# A nanobody against a helical face of a fungal C3H1-type domain protein

An asparagine juts from a helix of the target, a C3H1-type domain-containing protein from Omphalotaceae, and three aromatic side chains of the starting nanobody gather around it. Beside it lies a hydrophobic patch edged with charges.

Target sequence: MATPRTPLVERLTRQSYPGSIAHSLRKSNLSESLEKTRVILANLAREPKYARASIQSQPDCPVFSSEDWDDLVTGKPARLDHIFASMHATTLDERQTQKVGEVEFKFGPPVAGKKVSNSGDWQIVFAKYKKALTFVFPHRVDELERYSEHIIRLFGALPKADQHRVIDYDKAIRYRVSQSRQYELTDFGEFQDLFMHWVQAPTPKPRDSGRKDNKSRKREPCKRYNEGRCPNTAQSCGYQHICSKCNKNDHSRANCPN

Starting nanobody: EVQLVESGGGLVQPGGSLTLSCAASGSLFGLLSVAWYRQAPGKKRELVAEITSRGSTNYMDSVKGRFTISRDNAKNSVYLQMNSLRAEDTAVYYCAARFFWFPSNEYPHWGQGTLVTVSS

Backbone model:
């Protein structure tokens, strides 16, 4: 008895995602978990709107907005702020309204939703996201647990004022994973540059309040002043007449007592 | 890839019983709806029974009350218990699977089939 013909998924994958996605779906060096993710995403990509509707029709489907399901089904990085805002919304549309005759009009942009700003917010939102994601990607449960523990420990290691760094780090990781699908969230060695950039980077210096103050005078020490040969006064020079060694304004580097 | 292997076919007398098994590969089994199809010589392949990823079942009219489809997610397996077998049940039986979000009439993954012969 002959085997069935080529799977519909393979045909639709080639037609729906020519080139780059077909190449990714044929990559044989992926881990078992990444290969399962690839297979599921390729299958979902056949008819994403139908897939979302079918997922949402299941009796045990996790509570999750249609827009957030669309992101999940298409493999886009989750918008945690969007998920968080939908969890706390009391109405679907809080835009201001005006009445003209018997007709009510809505004006202005939608009211901004709640943002994920700290460890508590993140944990609540990520738990909701994890429940939805593992409904479709059940093989990723352990990955998401280990990832969540990593992020939560980073929150605990930083002052409250710096917790936004961890949130940005998480966003950057999830973006990288969604773009290439060659990494699990737990491949922390592949994200060391993101950790250094977002978590370990020095706090940026505060910007000056006025642009004219910055442009009327450079903040760097004057080289000619420190070489003893600047023809300008401290007030007429485009650079600061301060010692380039100790930053004091009562001598040049050539005359530095240190 | 989803891979399916049927077993349990054989020769049985009218009125007898058989249990067919379909073993699926991988941890994705919980996402699959699974169906049994059969094809007798010279006839079109026909749906016999279906069990969804959530456990809901559907049967063709001629097998209702005689056949029972079930699944065991721990063993990644689907079973077809066939009782009160008749000569017209003679066919090659195929296991087929789809992700639960696939249209219900499109099964892209198939096993090789197992022969069931009902004769006196």

All structures and binding effects here are computed predictions, and none has been measured. Each step alters the template, the best design so far. Numbering runs sequentially along each chain, without an antibody scheme.

## The CDR3 phenylalanines and neighboring loops

Step 1 changes the nanobody's Arg54 to Pro and Phe102 to Thr. Arg54, in CDR2, forms a salt bridge with target Asp60, while Phe102, in CDR3, rests against target Asn43 and Arg46. Predicted binding is far weaker, with no reliable pose. Losing either the charge or the ring could be responsible.

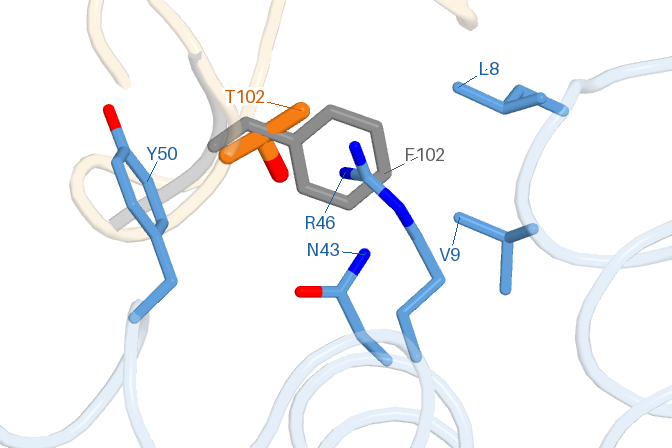
Phe102 to Thr on the template's pose, with the old side chain gray, the new one orange, and target Asn43, Arg46 and Tyr50 blue. In every panel, a dashed line is a polar contact in that particular model; only those that persist from model to model count as bonds in the text.

Step 2 pairs Phe100 to Leu with Ser104 to Arg, both in CDR3. Phe100 lies against target Ile55 and Gln58, and Ser104 has no steady partner. The variant is predicted to bind much worse and cannot be placed confidently. Leucine may cover too little surface, or the added arginine may interfere.

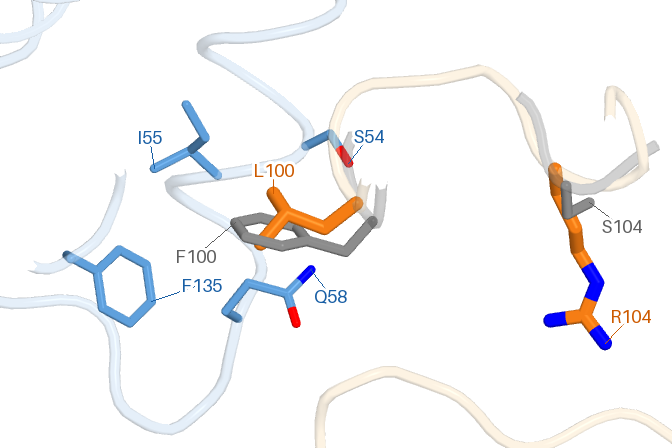
Phe100 to Leu and Ser104 to Arg on the template's pose, near target Ile55, Gln58 and Phe135.

Step 3 changes Arg54 to Ser and Phe99 to Gln, replacing the partner of target Asp60 and a ring covering target Val39, Ile40 and Asn43. This is predicted to destabilize the complex greatly, leaving no clear pose. Serine cannot form the salt bridge, and glutamine probably suits the greasy surface poorly.

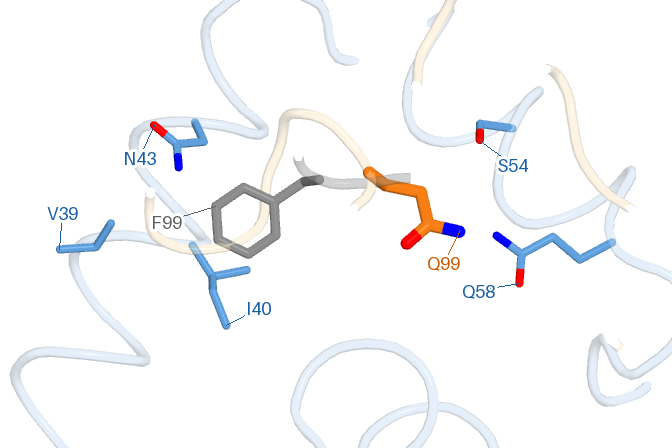
Phe99 to Gln beside target Val39, Ile40 and Asn43.

Step 4 combines Phe102 to Thr with Leu28 to Ile in CDR1, where the leucine touches target Lys36 and Ile40. Predicted binding drops sharply, and the pose is uncertain. The missing ring may matter, but so may isoleucine's different branching.

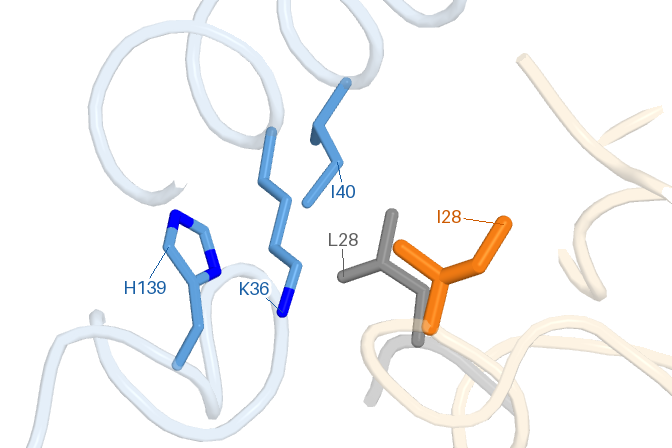
Leu28 to Ile on the template's pose, near target Lys36, Ile40 and His139.

## The CDR1 edge and the hydrophobic pocket

Step 5 changes Gly30 to Ser, at a CDR1 position with no lasting target contact. The variant is predicted to bind better and becomes the template. Serine only grazes target Pro138, so the benefit may come from a less flexible loop.

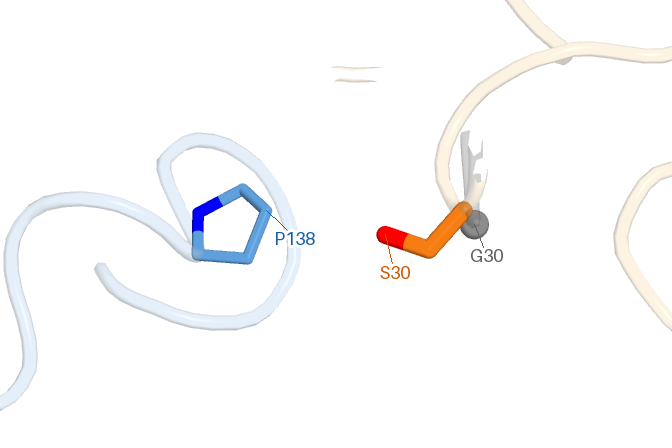
Gly30 to Ser beside target Pro138.

Step 6 changes that Ser30 to Leu, along with Trp101 to Val. The tryptophan sits among target Ile40, Leu44, Ala51, Ile55 and Val136 and hydrogen-bonds to target Asn43. Predicted binding is much weaker, without a dependable pose. Valine can neither fill that pocket nor supply the bond, a likely cause, although Leu30 may contribute.

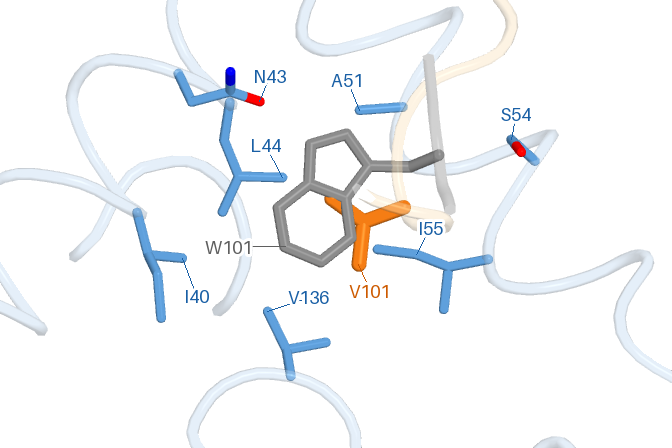
Trp101 to Val on the template's pose, among target Ile40, Asn43, Leu44, Ala51, Ile55 and Val136.

## The rim around target Arg46 and Tyr50

Step 7 changes Ser104 to Pro, where the serine has no regular target contact. Predicted binding is about the same, and the template stays. The pose shifts and proline brushes target Tyr50, apparently too lightly to matter.

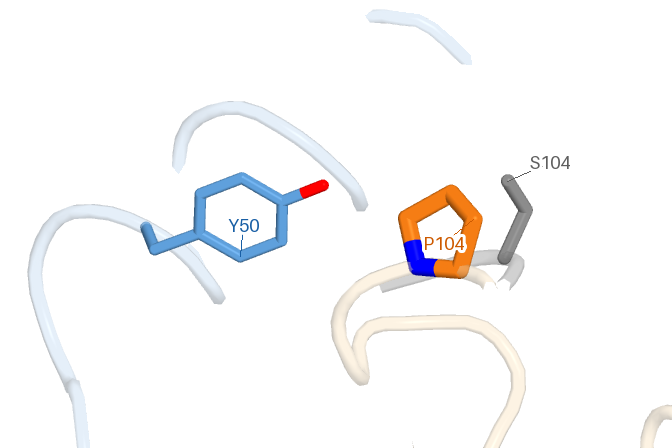
Ser104 to Pro beside target Tyr50.

Step 8 changes Glu106 to Trp. This CDR3 glutamate pairs with target Arg46 in the starting design but only skims target Pro7 in the current template. The substitution is predicted to destabilize the complex severely. The nanobody sits differently, with Trp106 against target Lys36, Pro138 and His139, suggesting that the bulky ring fits the previous arrangement poorly.

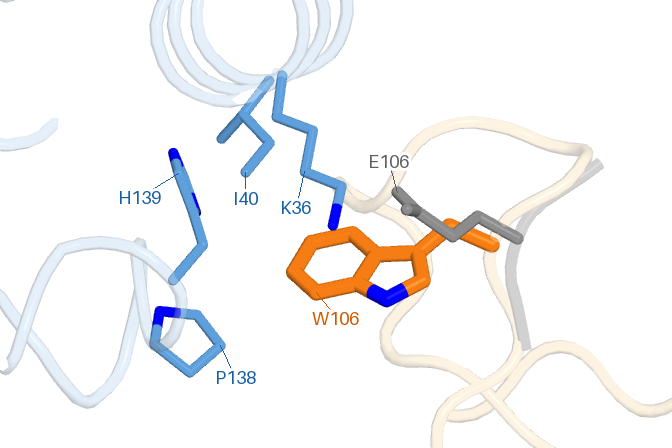
Glu106 to Trp, with the template laid onto the variant's pose, near target Lys36, Pro138 and His139.

Step 9 changes only Phe102 to Gln, replacing a ring that leans on target Arg46. The variant is predicted to bind far worse, and no convincing pose emerges. This template seems to depend on the flat ring lying against arginine.

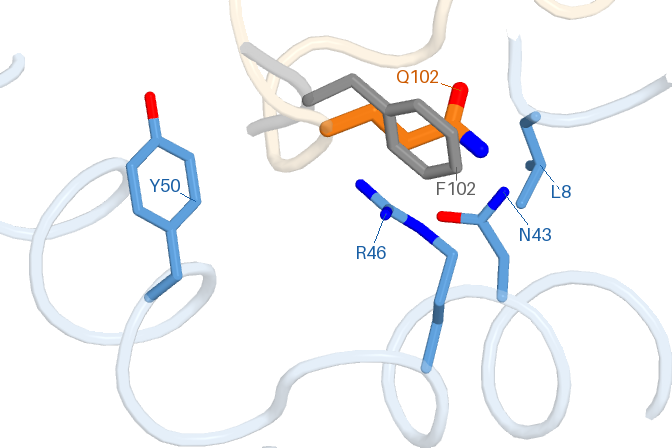
Phe102 to Gln on the template's pose, near target Asn43, Arg46 and Tyr50.

## CDR1 and the CDR2 salt bridge

Step 10 changes Ser33 to Asn, at a CDR1 position lacking a steady target partner. Predicted binding is stronger, and Asn33 is carried forward. It makes no steady contact either, but the pose shifts and Phe99 regains its starting contact with target Val39. The effect is probably indirect.

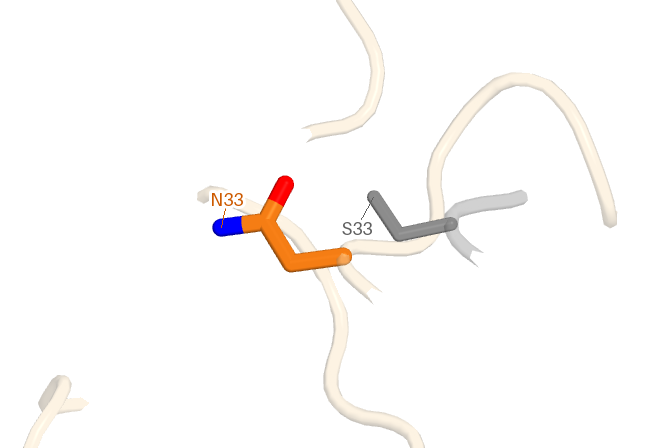
Ser33 to Asn, with no target residue close enough to draw.

Step 11 changes Ser30 to Tyr and Arg54 to Asp. Ser30 just reaches target Pro138, while Arg54 pairs with target Asp60 and now also touches target Phe135. Predicted binding is far weaker, with no trustworthy pose. Aspartate would plausibly repel Asp60, and tyrosine may crowd the edge.

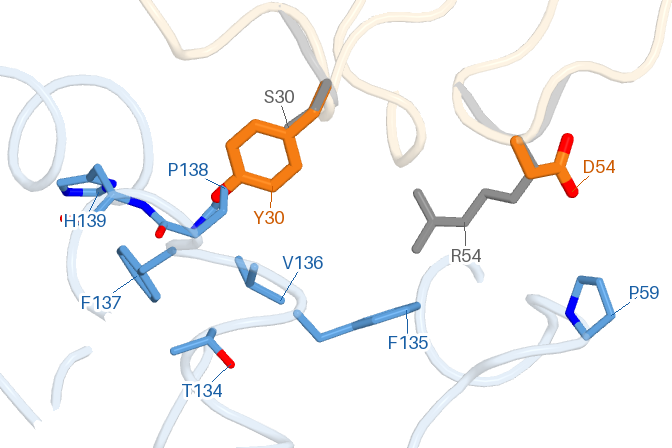
Ser30 to Tyr and Arg54 to Asp on the template's pose, near target Pro59, Phe135 and Pro138.

## Along the helix bearing target Lys36 and Asn43

Step 12 changes Phe102 to Thr and Pro108 to Gln. The ring contacts target Asn43 and Arg46, and the proline has no stable partner. The pair is predicted to stabilize the complex, and both join the template.

Thr102 touches target Asn43 and Tyr50 only lightly, but Gln108 hydrogen-bonds to Asn43. The nanobody's Glu106 also recovers its salt bridge with target Arg46, despite approaching the like charge of target Glu47. These polar contacts may compensate for the ring, whose earlier replacements came without Gln108 or Asn33. Neither substitution can be credited alone.

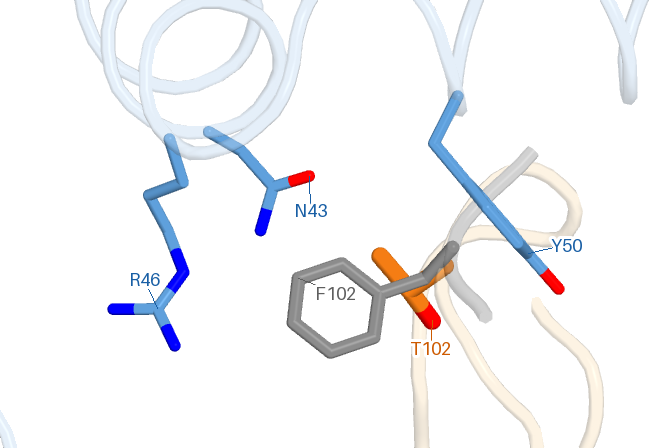
Phe102 to Thr beside target Asn43, Arg46 and Tyr50.

Step 13 changes Ser27 to Asp and Leu31 to Ile in CDR1. Ser27 hydrogen-bonds to target Lys36, and Leu31 nestles against target Ile40, Val136 and Pro138. Predicted binding is essentially unchanged, so neither is kept.

In a shifted pose, Asp27 forms a salt bridge with target Lys36 and touches target His139, while Ile31 retains only Pro138. The nanobody's Leu28 trades target Ile40 for Pro138 and His139. The gains and losses appear to cancel.

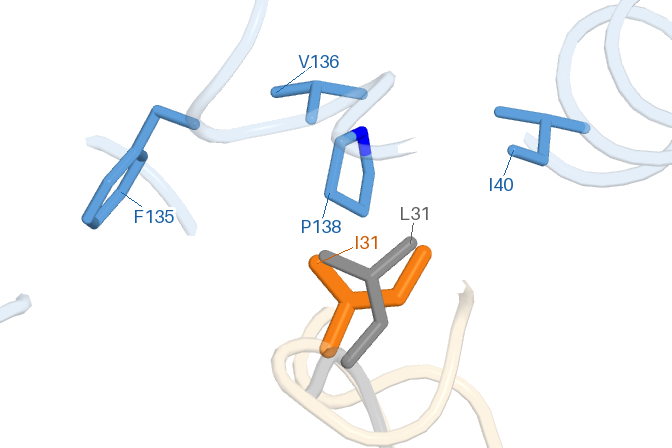
Leu31 to Ile beside target Ile40, Val136 and Pro138.

## The CDR3 tip, from target Tyr50 to Gln58

Step 14 changes Pro103 to Met, where the proline lies against target Tyr50. The variant is predicted to bind much worse and has no well-defined pose. A flexible methionine may lose both the ring-to-ring fit and proline's restraint on the loop.

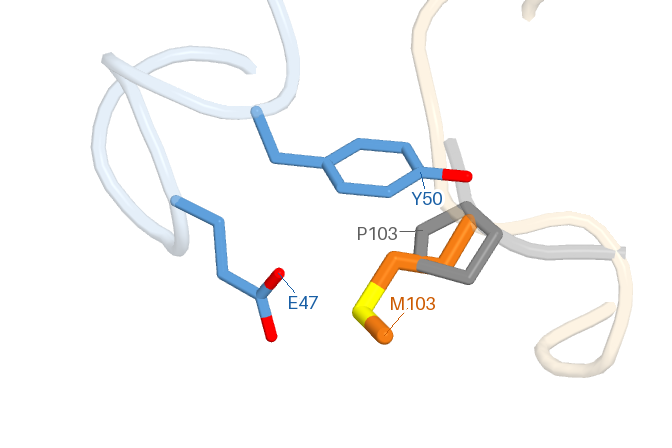
Pro103 to Met on the template's pose, near target Glu47 and Tyr50.

Step 15 changes Phe100 to Val. The phenylalanine contacts target Ile55, Gln58 and Phe135, and its backbone hydrogen-bonds to target Ser54. Predicted binding falls steeply, leaving the placement unresolved. Valine is probably too short to span this surface, consistent with the leucine variant in step 2.

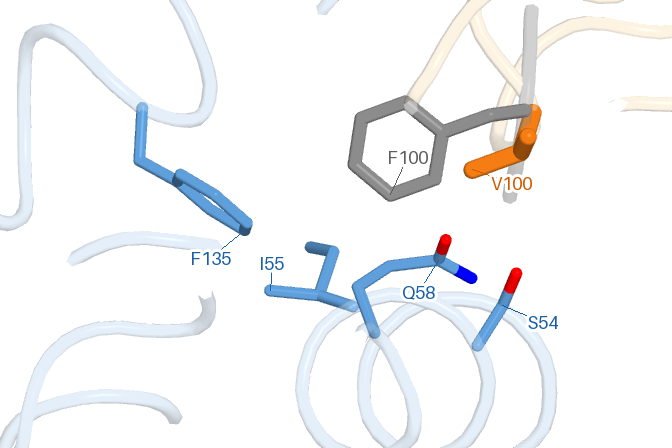
Phe100 to Val beside target Ser54, Ile55, Gln58 and Phe135.

## The whole interface

The best design comes from step 12 and carries Gly30 to Ser, Ser33 to Asn, Phe102 to Thr and Pro108 to Gln. It is predicted to bind far better than the start, with a confidently modelled interface.

Final nanobody: EVQLVESGGGLVQPGGSLTLSCAASGSLFSLLNVAWYRQAPGKKRELVAEITSRGSTNYMDSVKGRFTISRDNAKNSVYLQMNSLRAEDTAVYYCAARFFWTPSNEYQHWGQGTLVTVSS

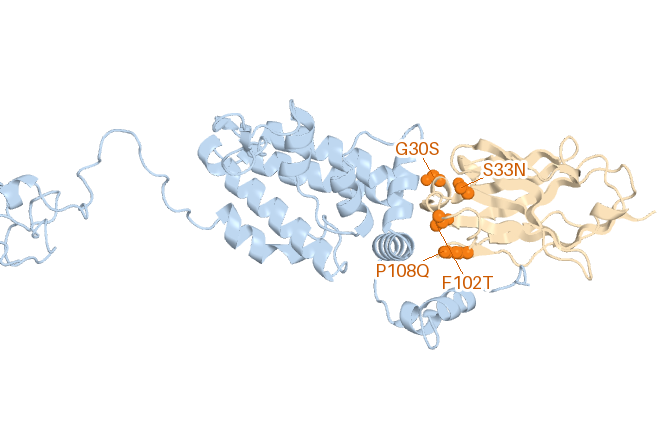
The final complex, with the target pale blue, the nanobody pale orange and side chains that differ from the start as orange spheres.

The predictions favor an aromatic CDR3 core: Phe99 over target Val39 and Ile40, Phe100 across target Ile55 and Phe135, and Trp101 in the pocket, with Pro103 against target Tyr50. Single substitutions support Phe100 and Pro103, while the case for the other two rests on contacts and paired changes. The nanobody's Leu28 and Leu31 extend this hydrophobic cover.

Around the core, they favor polar partners: Ser27 for target Lys36, Arg54 for target Asp60, Glu106 for target Arg46 and Gln108 for target Asn43. Ser30 and Asn33 seem to help CDR1 indirectly. The predictions argue against shrinking the core rings, placing tryptophan at nanobody position 106 and, less certainly, removing the positive charge at 54. They favor giving up the ring at 102 only in the design that also carries Gln108.